Changing a minibinder against NrdH-redoxin

The target is NrdH-redoxin from Micromonospora.

Target sequence: MITKLFTFGYGQTCPFTGRKLDDHYATITAATEAECTALMVNLFGAGWAFPYDTPEAAGVDRFGLTEHLRLTVGPAADASREAP

Starting binder: MSLLEEIIESIDKLISLLKKQIKNKNLSKKQKNYRKSIIKHLESLKKKAKKGEISKKDLHKHLERILTAAEKHFPILKEFTEVLKKLIKALEN

Predicted structure:
């Protein structure tokens, strides 16, 4: 399982809630980086900023970022893809 | 001479560098979208700065967030990070 953080940029709004996402990020856990990115693209399109591997790399504490969303893509599709 | 004029000029340069890279490089759709996303954020920051609607501290923070992303994802675009670093330093007084 791979965990990625995806930051939102200045002036972005959540398409589902209308919330401003300026200093927010999403945390996605899935089998691969590509699956993490695909989920973000499906949820937010191209309207997010950048992926990171760790909270430190994303600057969560440095910039005071708030977690908007935390999802794990777990056993949903194919159990063989979930095995370590 | 003025800090605002320096901010606007530097942001315009940053946008120009990203637009040139999108135009002059075989980038994937994903890579183009990263650069377009930064351009959109820079345009928003510029607009707010012109209106005096963003604090110097908040402008500095969002530019540093952009620098962090650029250093990780734009390894060939050194001129962009150099211009951005100069702008960030100018905001520190």
């Amino acid at each position: 399982m791979i965990t990625k953080l995806f930051t939102f940029g200045y002036g972005q709004t959540c398409p589902f809630t209308g919330r401003k996402l300026d200093d927010h990020y999403a945390t996605i856990t899935a089998a691969t980086e590509a699956e993490c990115t695909a989920l973000m693209v499906n949820l937010f399109g191209a309207g997010w900023a950048f992926p990171y591997d760790t909270p430190e790399a994303a600057g969560v504490d440095r910039f005071g970022l708030t977690e908007h969303l935390r999802l794990t893509v777990g056993p949903a599709a194919d159990a063989s893809r979930e095995a370590p | 001479m003025s800090l605002l004029e320096e901010i606007i000029e530097s942001i315009d340069k940053l946008i120009s560098l990203l637009k040139k890279q999108i135009k002059n490089k075989n980038l994937s759709k994903k890579q183009k979208n990263y650069r377009k996303s930064i351009i959109k954020h820079l345009e928003s920051l510029k607009k707010k700065a012109k209106k005096g609607e963003i604090s110097k501290k908040d402008l500095h923070k969002h530019l540093e967030r952009i620098l962090t992303a650029a250093e990780k994802h734009f390894p060939i675009l050194k001129e962009f990070t150099e211009v951005l670093k100069k702008l960030i330093k100018a905001l520190e007084n």

All structures and binding effects here are computed estimates, and confirming them would take experiments.

The first variant put Ile38→Leu/Lys61→Leu/His73→Trp into the starting binder, the initial template. Ile38, on helix 2, lay against target Phe50. On helix 3, Lys61 paired with target Asp23 and touched Phe63, while His73 contacted target Phe50 and Pro51, hydrogen-bonding to the latter's backbone. Predicted affinity was compromised, and no reliable bound structure emerged. Losing the charge pair or crowding the strand with tryptophan could be responsible.

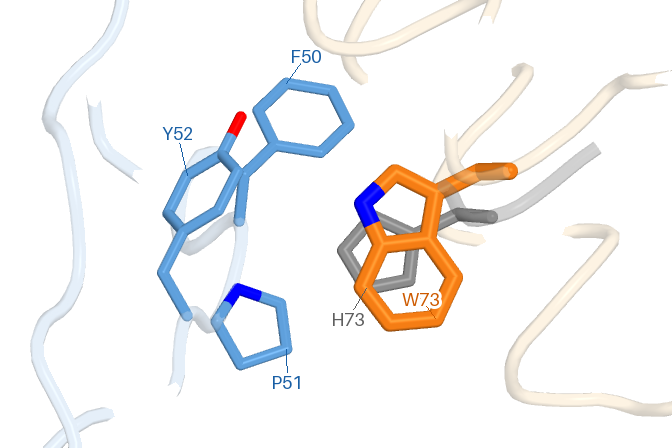
His73→Trp near target Phe50, Pro51 and Tyr52, with the old side chain gray, the new one orange and the target blue. The close-ups each come from a single predicted structure, whose polar contacts are dashed; the discussion ignores those that don't recur across predictions.

Next came Glu64→Gln/Ala69→Val on helix 3. Glu64 formed a salt bridge with target Arg62 and touched Phe63, and Ala69 rested on target Phe50. This variant was expected to bind about as well as the template. Gln64 kept only Phe63, while Val69 added target Trp48. Binder His41 also reached Trp48, and Ser37 bonded to the target's Gly47 backbone. Either the salt bridge mattered little or these gains offset it.

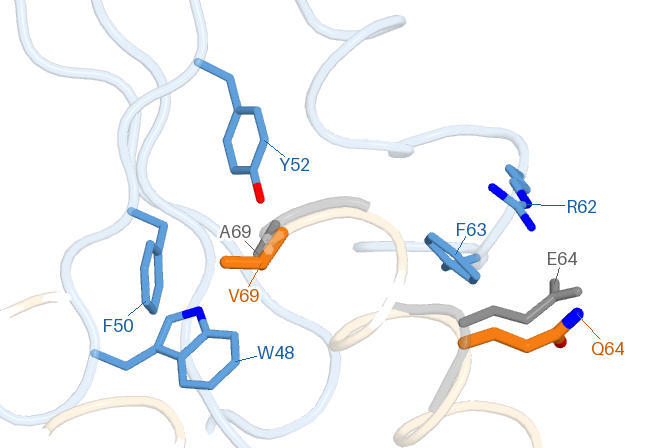
Ala69→Val and Glu64→Gln with target Trp48, Phe50, Arg62 and Phe63.

Lys48→Trp/Lys61→Ile replaced a helix 2 lysine lying against target Tyr10, plus the lysine paired with target Asp23. Predicted binding dropped sharply, leaving no dependable pose. Isoleucine cannot form the salt bridge, and tryptophan may be too bulky beside Tyr10.

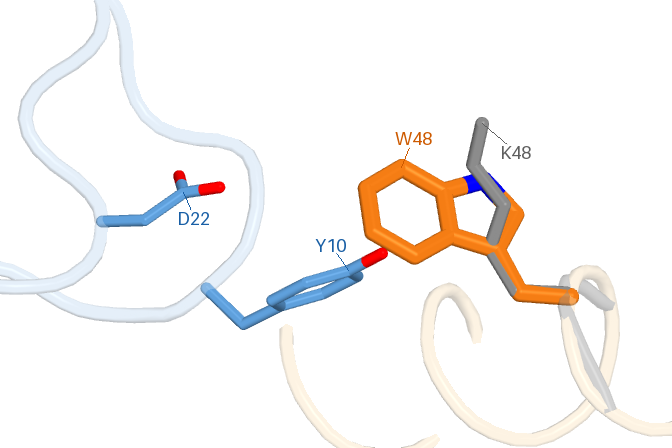
Lys48→Trp overlaid on the template's pose, near target Tyr10 and Asp22.

In Tyr34→Met/Ser37→Glu/Arg65→Ser, the old Tyr34 covered target Phe50 and Pro51, and Ser37 grazed target Trp48 and Ala49. Arg65 paired with target Asp23, bonded to the Phe8 and Asp22 backbones, and lay across Phe63 and Leu65. Modelled affinity was severely compromised, with no trustworthy complex. Serine probably left that nonpolar patch uncovered, although the other changes may share the blame.

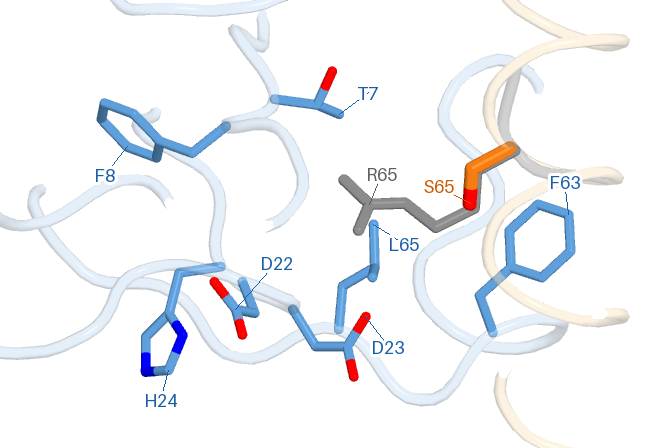
Arg65→Ser overlaid on the template's pose, near target Phe8, Asp23, Phe63 and Leu65.

Asn33→His/Ala69→Gly changed a helix 2 residue with no lasting target contact and the alanine on target Phe50. The variant was expected to surpass the template, and replaced it. His33 settled against target Ala46 and Trp48 and hydrogen-bonded to the Trp48 backbone, while the Gly69 backbone bonded to target Tyr52. The ring plausibly extended the interface and glycine allowed a closer approach, but neither was tested alone.

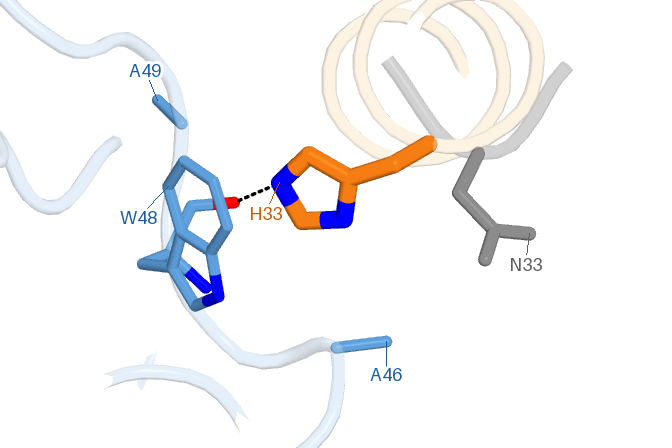
Asn33→His with target Ala46, Trp48 and Ala49.

Ser37→Asp/Lys61→Glu/Glu64→Ile followed. Ser37 now bonded to the target's Trp48 backbone, Lys61 held target Asp23 and Phe63, and Glu64 paired with target Arg62. The predicted direction was steeply downward, and the pose became uncertain. Glu61 would put negative charge beside Asp23, and Asp37 could not donate a hydrogen bond as serine can.

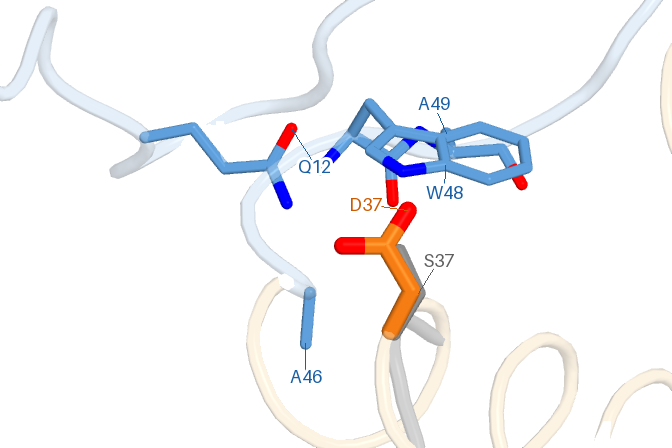
Ser37→Asp overlaid on the template's pose, near target Ala46, Trp48 and Ala49.

Tyr34→Trp/Leu45→Ile altered two helix 2 residues, the first spanning target Trp48, Phe50 and Pro51, the second touching target Tyr10. Computed affinity was reduced. Ile45 kept Tyr10, but Trp34 lost Phe50, and binder His33 lost its bond to the Trp48 backbone. The larger ring may have disturbed the fit along the strand.

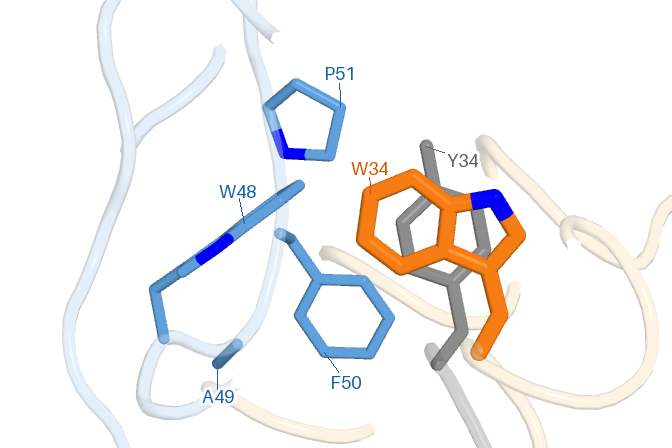
Tyr34→Trp with target Trp48, Phe50 and Pro51.

Ile54→Met changed a binder loop residue resting on target Tyr10. The variant was expected to roughly equal the template. Methionine made the same contact, suggesting that this spot accepts more than one nonpolar shape.

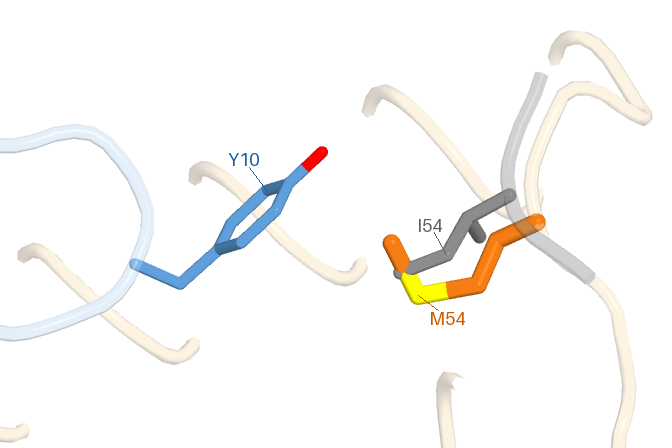
Ile54→Met beside target Tyr10.

Lys30→Ser shortened a helix 2 residue that only brushed target Glu33. Predicted binding hardly moved. Ser30 had no persistent contact, so the lysine had probably contributed little.

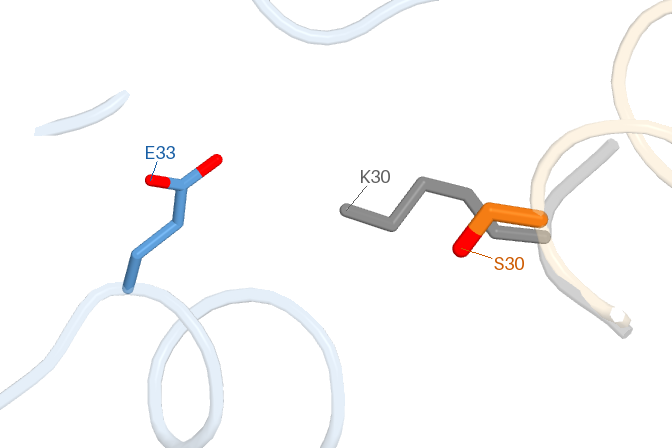
Lys30→Ser near target Glu33.

His62→Ile/Glu64→Tyr replaced the helix 3 histidine against target Tyr10 and the glutamate paired with target Arg62. Predicted affinity suffered badly, and no convincing pose remained. Since glutamine had been tolerated at 64 in an earlier pair, tyrosine's bulk or the missing histidine seems likelier to explain this than the lost charge alone.

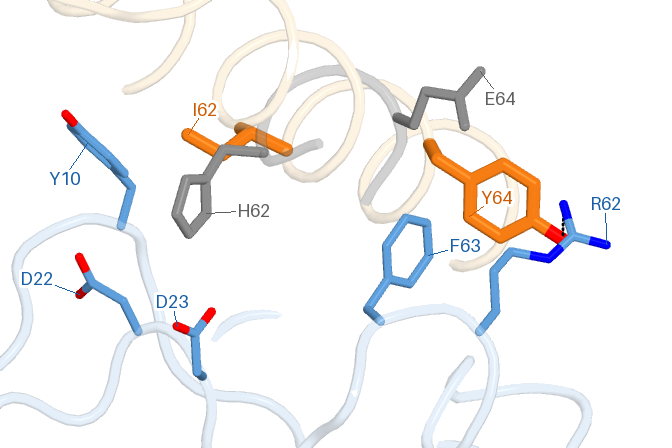
Glu64→Tyr and His62→Ile with target Tyr10, Asp23, Arg62 and Phe63.

Lys61→Ala/Arg65→Asn changed both binder residues that paired with target Asp23 and covered Phe63. The variant was expected to fall far short of the template and could not be placed reliably. These shorter, neutral side chains presumably gave up both charge pairing and nonpolar coverage.

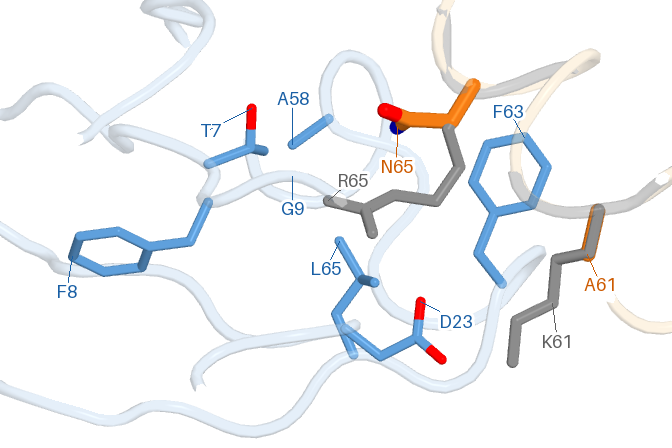
Arg65→Asn and Lys61→Ala overlaid on the template's pose, near target Asp23, Phe63 and Leu65.

Lys30→Glu reversed the charge of the lysine skimming target Glu33. There was no clear shift in modelled binding. Glu30 merely grazed target Pro51, which, with the serine result, suggested a peripheral position indifferent to charge.

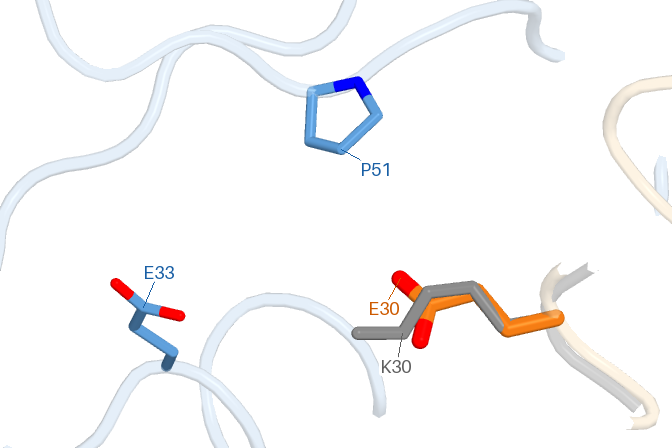
Lys30→Glu near target Glu33 and Pro51.

Ile54→Val/Lys61→Pro altered the loop contact with target Tyr10 and the lysine at target Asp23 and Phe63. Computed affinity was heavily compromised, without a well-defined complex. Proline is the likelier cause, since it removes the charge and tends to distort helices.

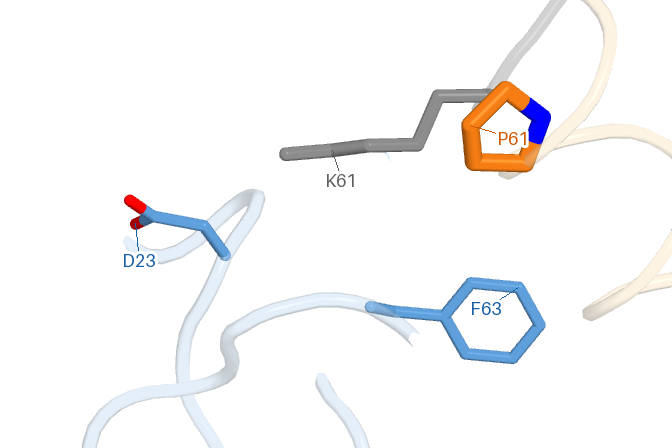
Lys61→Pro with target Asp23 and Phe63.

Thr68→Val swapped a hydroxyl for a methyl on helix 3, where threonine touched target Tyr52 and hydrogen-bonded to Arg62. The variant was expected to match the template, which stayed in place. Valine lost the bond but contacted both Tyr52 and Phe63, apparently an even trade.

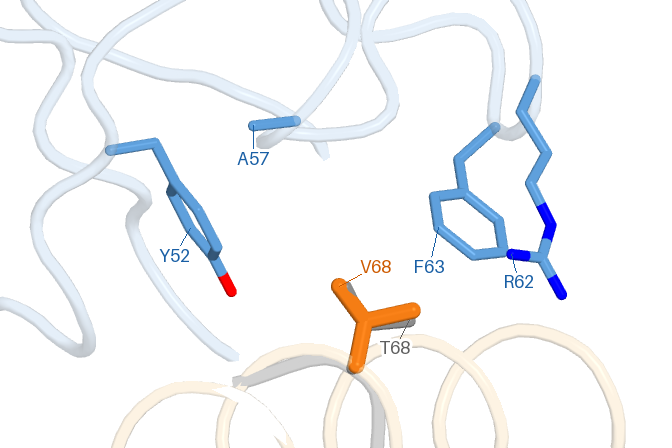
Thr68→Val with target Tyr52, Arg62 and Phe63.

His41→Gln changed a helix 2 residue lying against target Gly9 and Gln12. Predicted binding rose sharply, and this became the template. Gln41 contacted target Gly9 and Tyr10 and hydrogen-bonded to the Tyr10 backbone. Histidine had made such a bond in the starting design but not in the outgoing template, so the flexible amide probably suited this loop's geometry better.

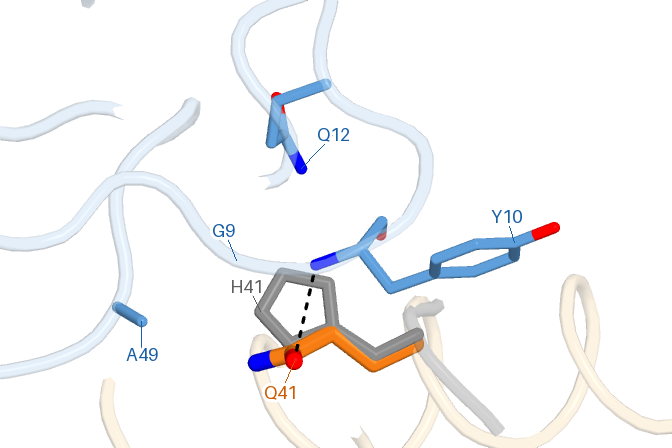
His41→Gln with target Gly9, Tyr10 and Gln12.

Gly69→Ala/Ala70→Met/His73→Met reworked helix 3. Gly69 bonded to target Tyr52, Ala70 brushed Phe50, and His73 held Phe50 and Pro51, including the Pro51 backbone. Predicted affinity declined. Ala69 and Met73 touched Phe50 without the old hydrogen bonds, and Met70 found no stable partner. Binder Ser37 and Thr68 also lost their hydrogen bonds, and Lys72 left target Tyr52. Nonpolar contact apparently could not replace this polar network.

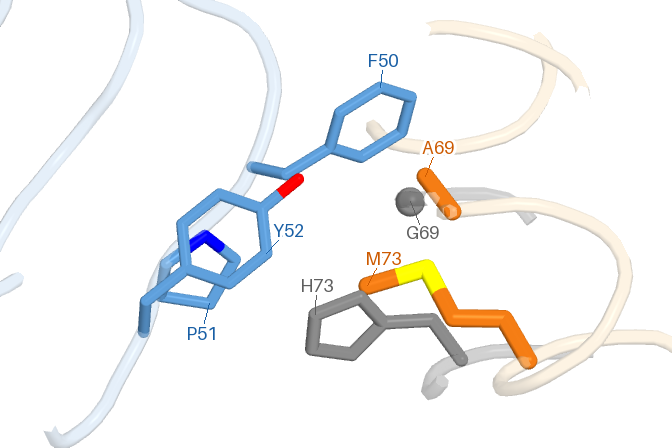
His73→Met and Gly69→Ala with target Phe50, Pro51 and Tyr52.

Tyr34→Phe/Lys61→Arg/His62→Ser changed the binder's contacts with target Trp48, Phe50 and Pro51, with Asp23 and Phe63, and with Tyr10, respectively. The variant was expected to bind less well than the template. Arg61 preserved the salt bridge and bonded to the Phe63 backbone, but Phe34 lost Trp48 and Ser62 scarcely reached Tyr10. Thinner coverage of those aromatic rings may explain the decline.

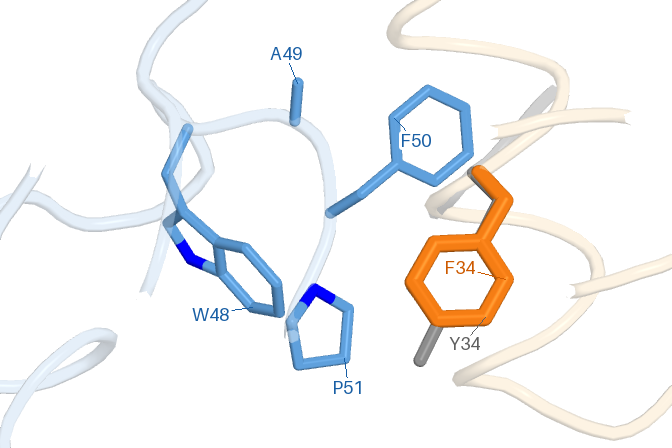
Tyr34→Phe with target Trp48, Phe50 and Pro51.

In Ser44→Ala/Arg65→Met/Thr68→Val, the old Ser44 touched target Tyr10 and Thr68 bonded to target Arg62. Arg65 paired with target Asp23, bonded to the Asp22 backbone and covered Phe63 and Leu65. Predicted binding went up, making this the template. Ala44 kept Tyr10, Met65 kept Phe63 and Leu65, Val68 contacted Tyr52 and Phe63, and binder His62 gained a hydrogen bond to Asp23. Position 65 seemingly needed nonpolar reach more than charge, which would also fit the serine and asparagine variants. Valine alone had made little difference earlier, and the credit cannot be assigned to one change.

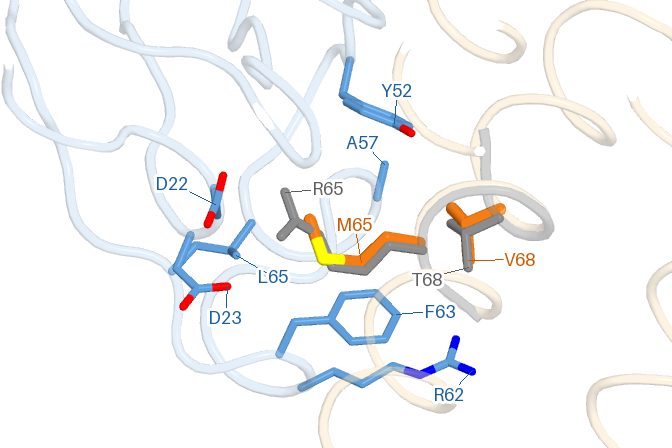
Arg65→Met and Thr68→Val with target Asp23, Tyr52, Phe63 and Leu65.

Ser10→Ala/Lys85→Thr changed residues on helices 1 and 4, neither in regular contact with the target. Modelled affinity was essentially unaltered, so the template stayed. The replacements also remained off the interface, which likely explains it.

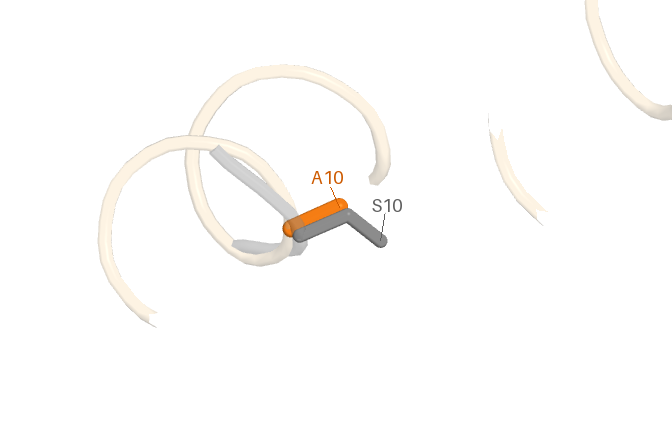
Ser10→Ala, with no target residue near enough to draw.

The best design carried Asn33→His/His41→Gln/Ser44→Ala/Arg65→Met/Thr68→Val/Gly69 in place of Ala69. It had a confidently modelled interface and was predicted to bind far better than the start.

Final binder: MSLLEEIIESIDKLISLLKKQIKNKNLSKKQKHYRKSIIKQLEALKKKAKKGEISKKDLHKHLEMILVGAEKHFPILKEFTEVLKKLIKALEN

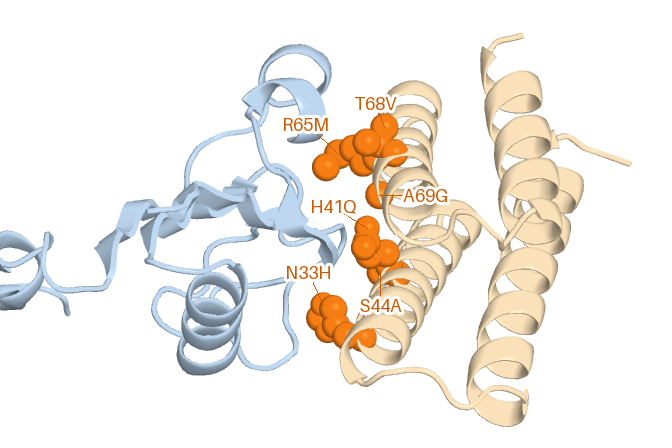
The final complex, with the target pale blue, the binder pale orange and side chains that differ from the start as orange spheres.

For this target, the predictions favor an interface carried by binder helices 2 and 3. At the target's Tyr10 loop, they favor a glutamine at 41 that bonds to the backbone, the clearest single gain, with binder Ala44, Leu45, Lys48, Ile54 and His62 around the ring. Along the target strand from Trp48 to Tyr52, they favor packing by Tyr34 and Ile38, hydrogen bonds from His33, Ser37 and His73, and a close approach by Gly69.

Near target Asp23 and Phe63, the predictions favor a long, positive side chain at 61, since every variant without one lost its pose, though always alongside other changes. The adjoining Tyr52, Phe63 and Leu65 surface suits nonpolar residues such as binder Met65 and Val68. Binder positions 10, 30 and 85 appear tolerant. The changes to avoid, judging from combined variants, are tryptophan at 34, 48 or 73, acids at 37 or 61, short polar residues at 65, and replacing His62 or His73.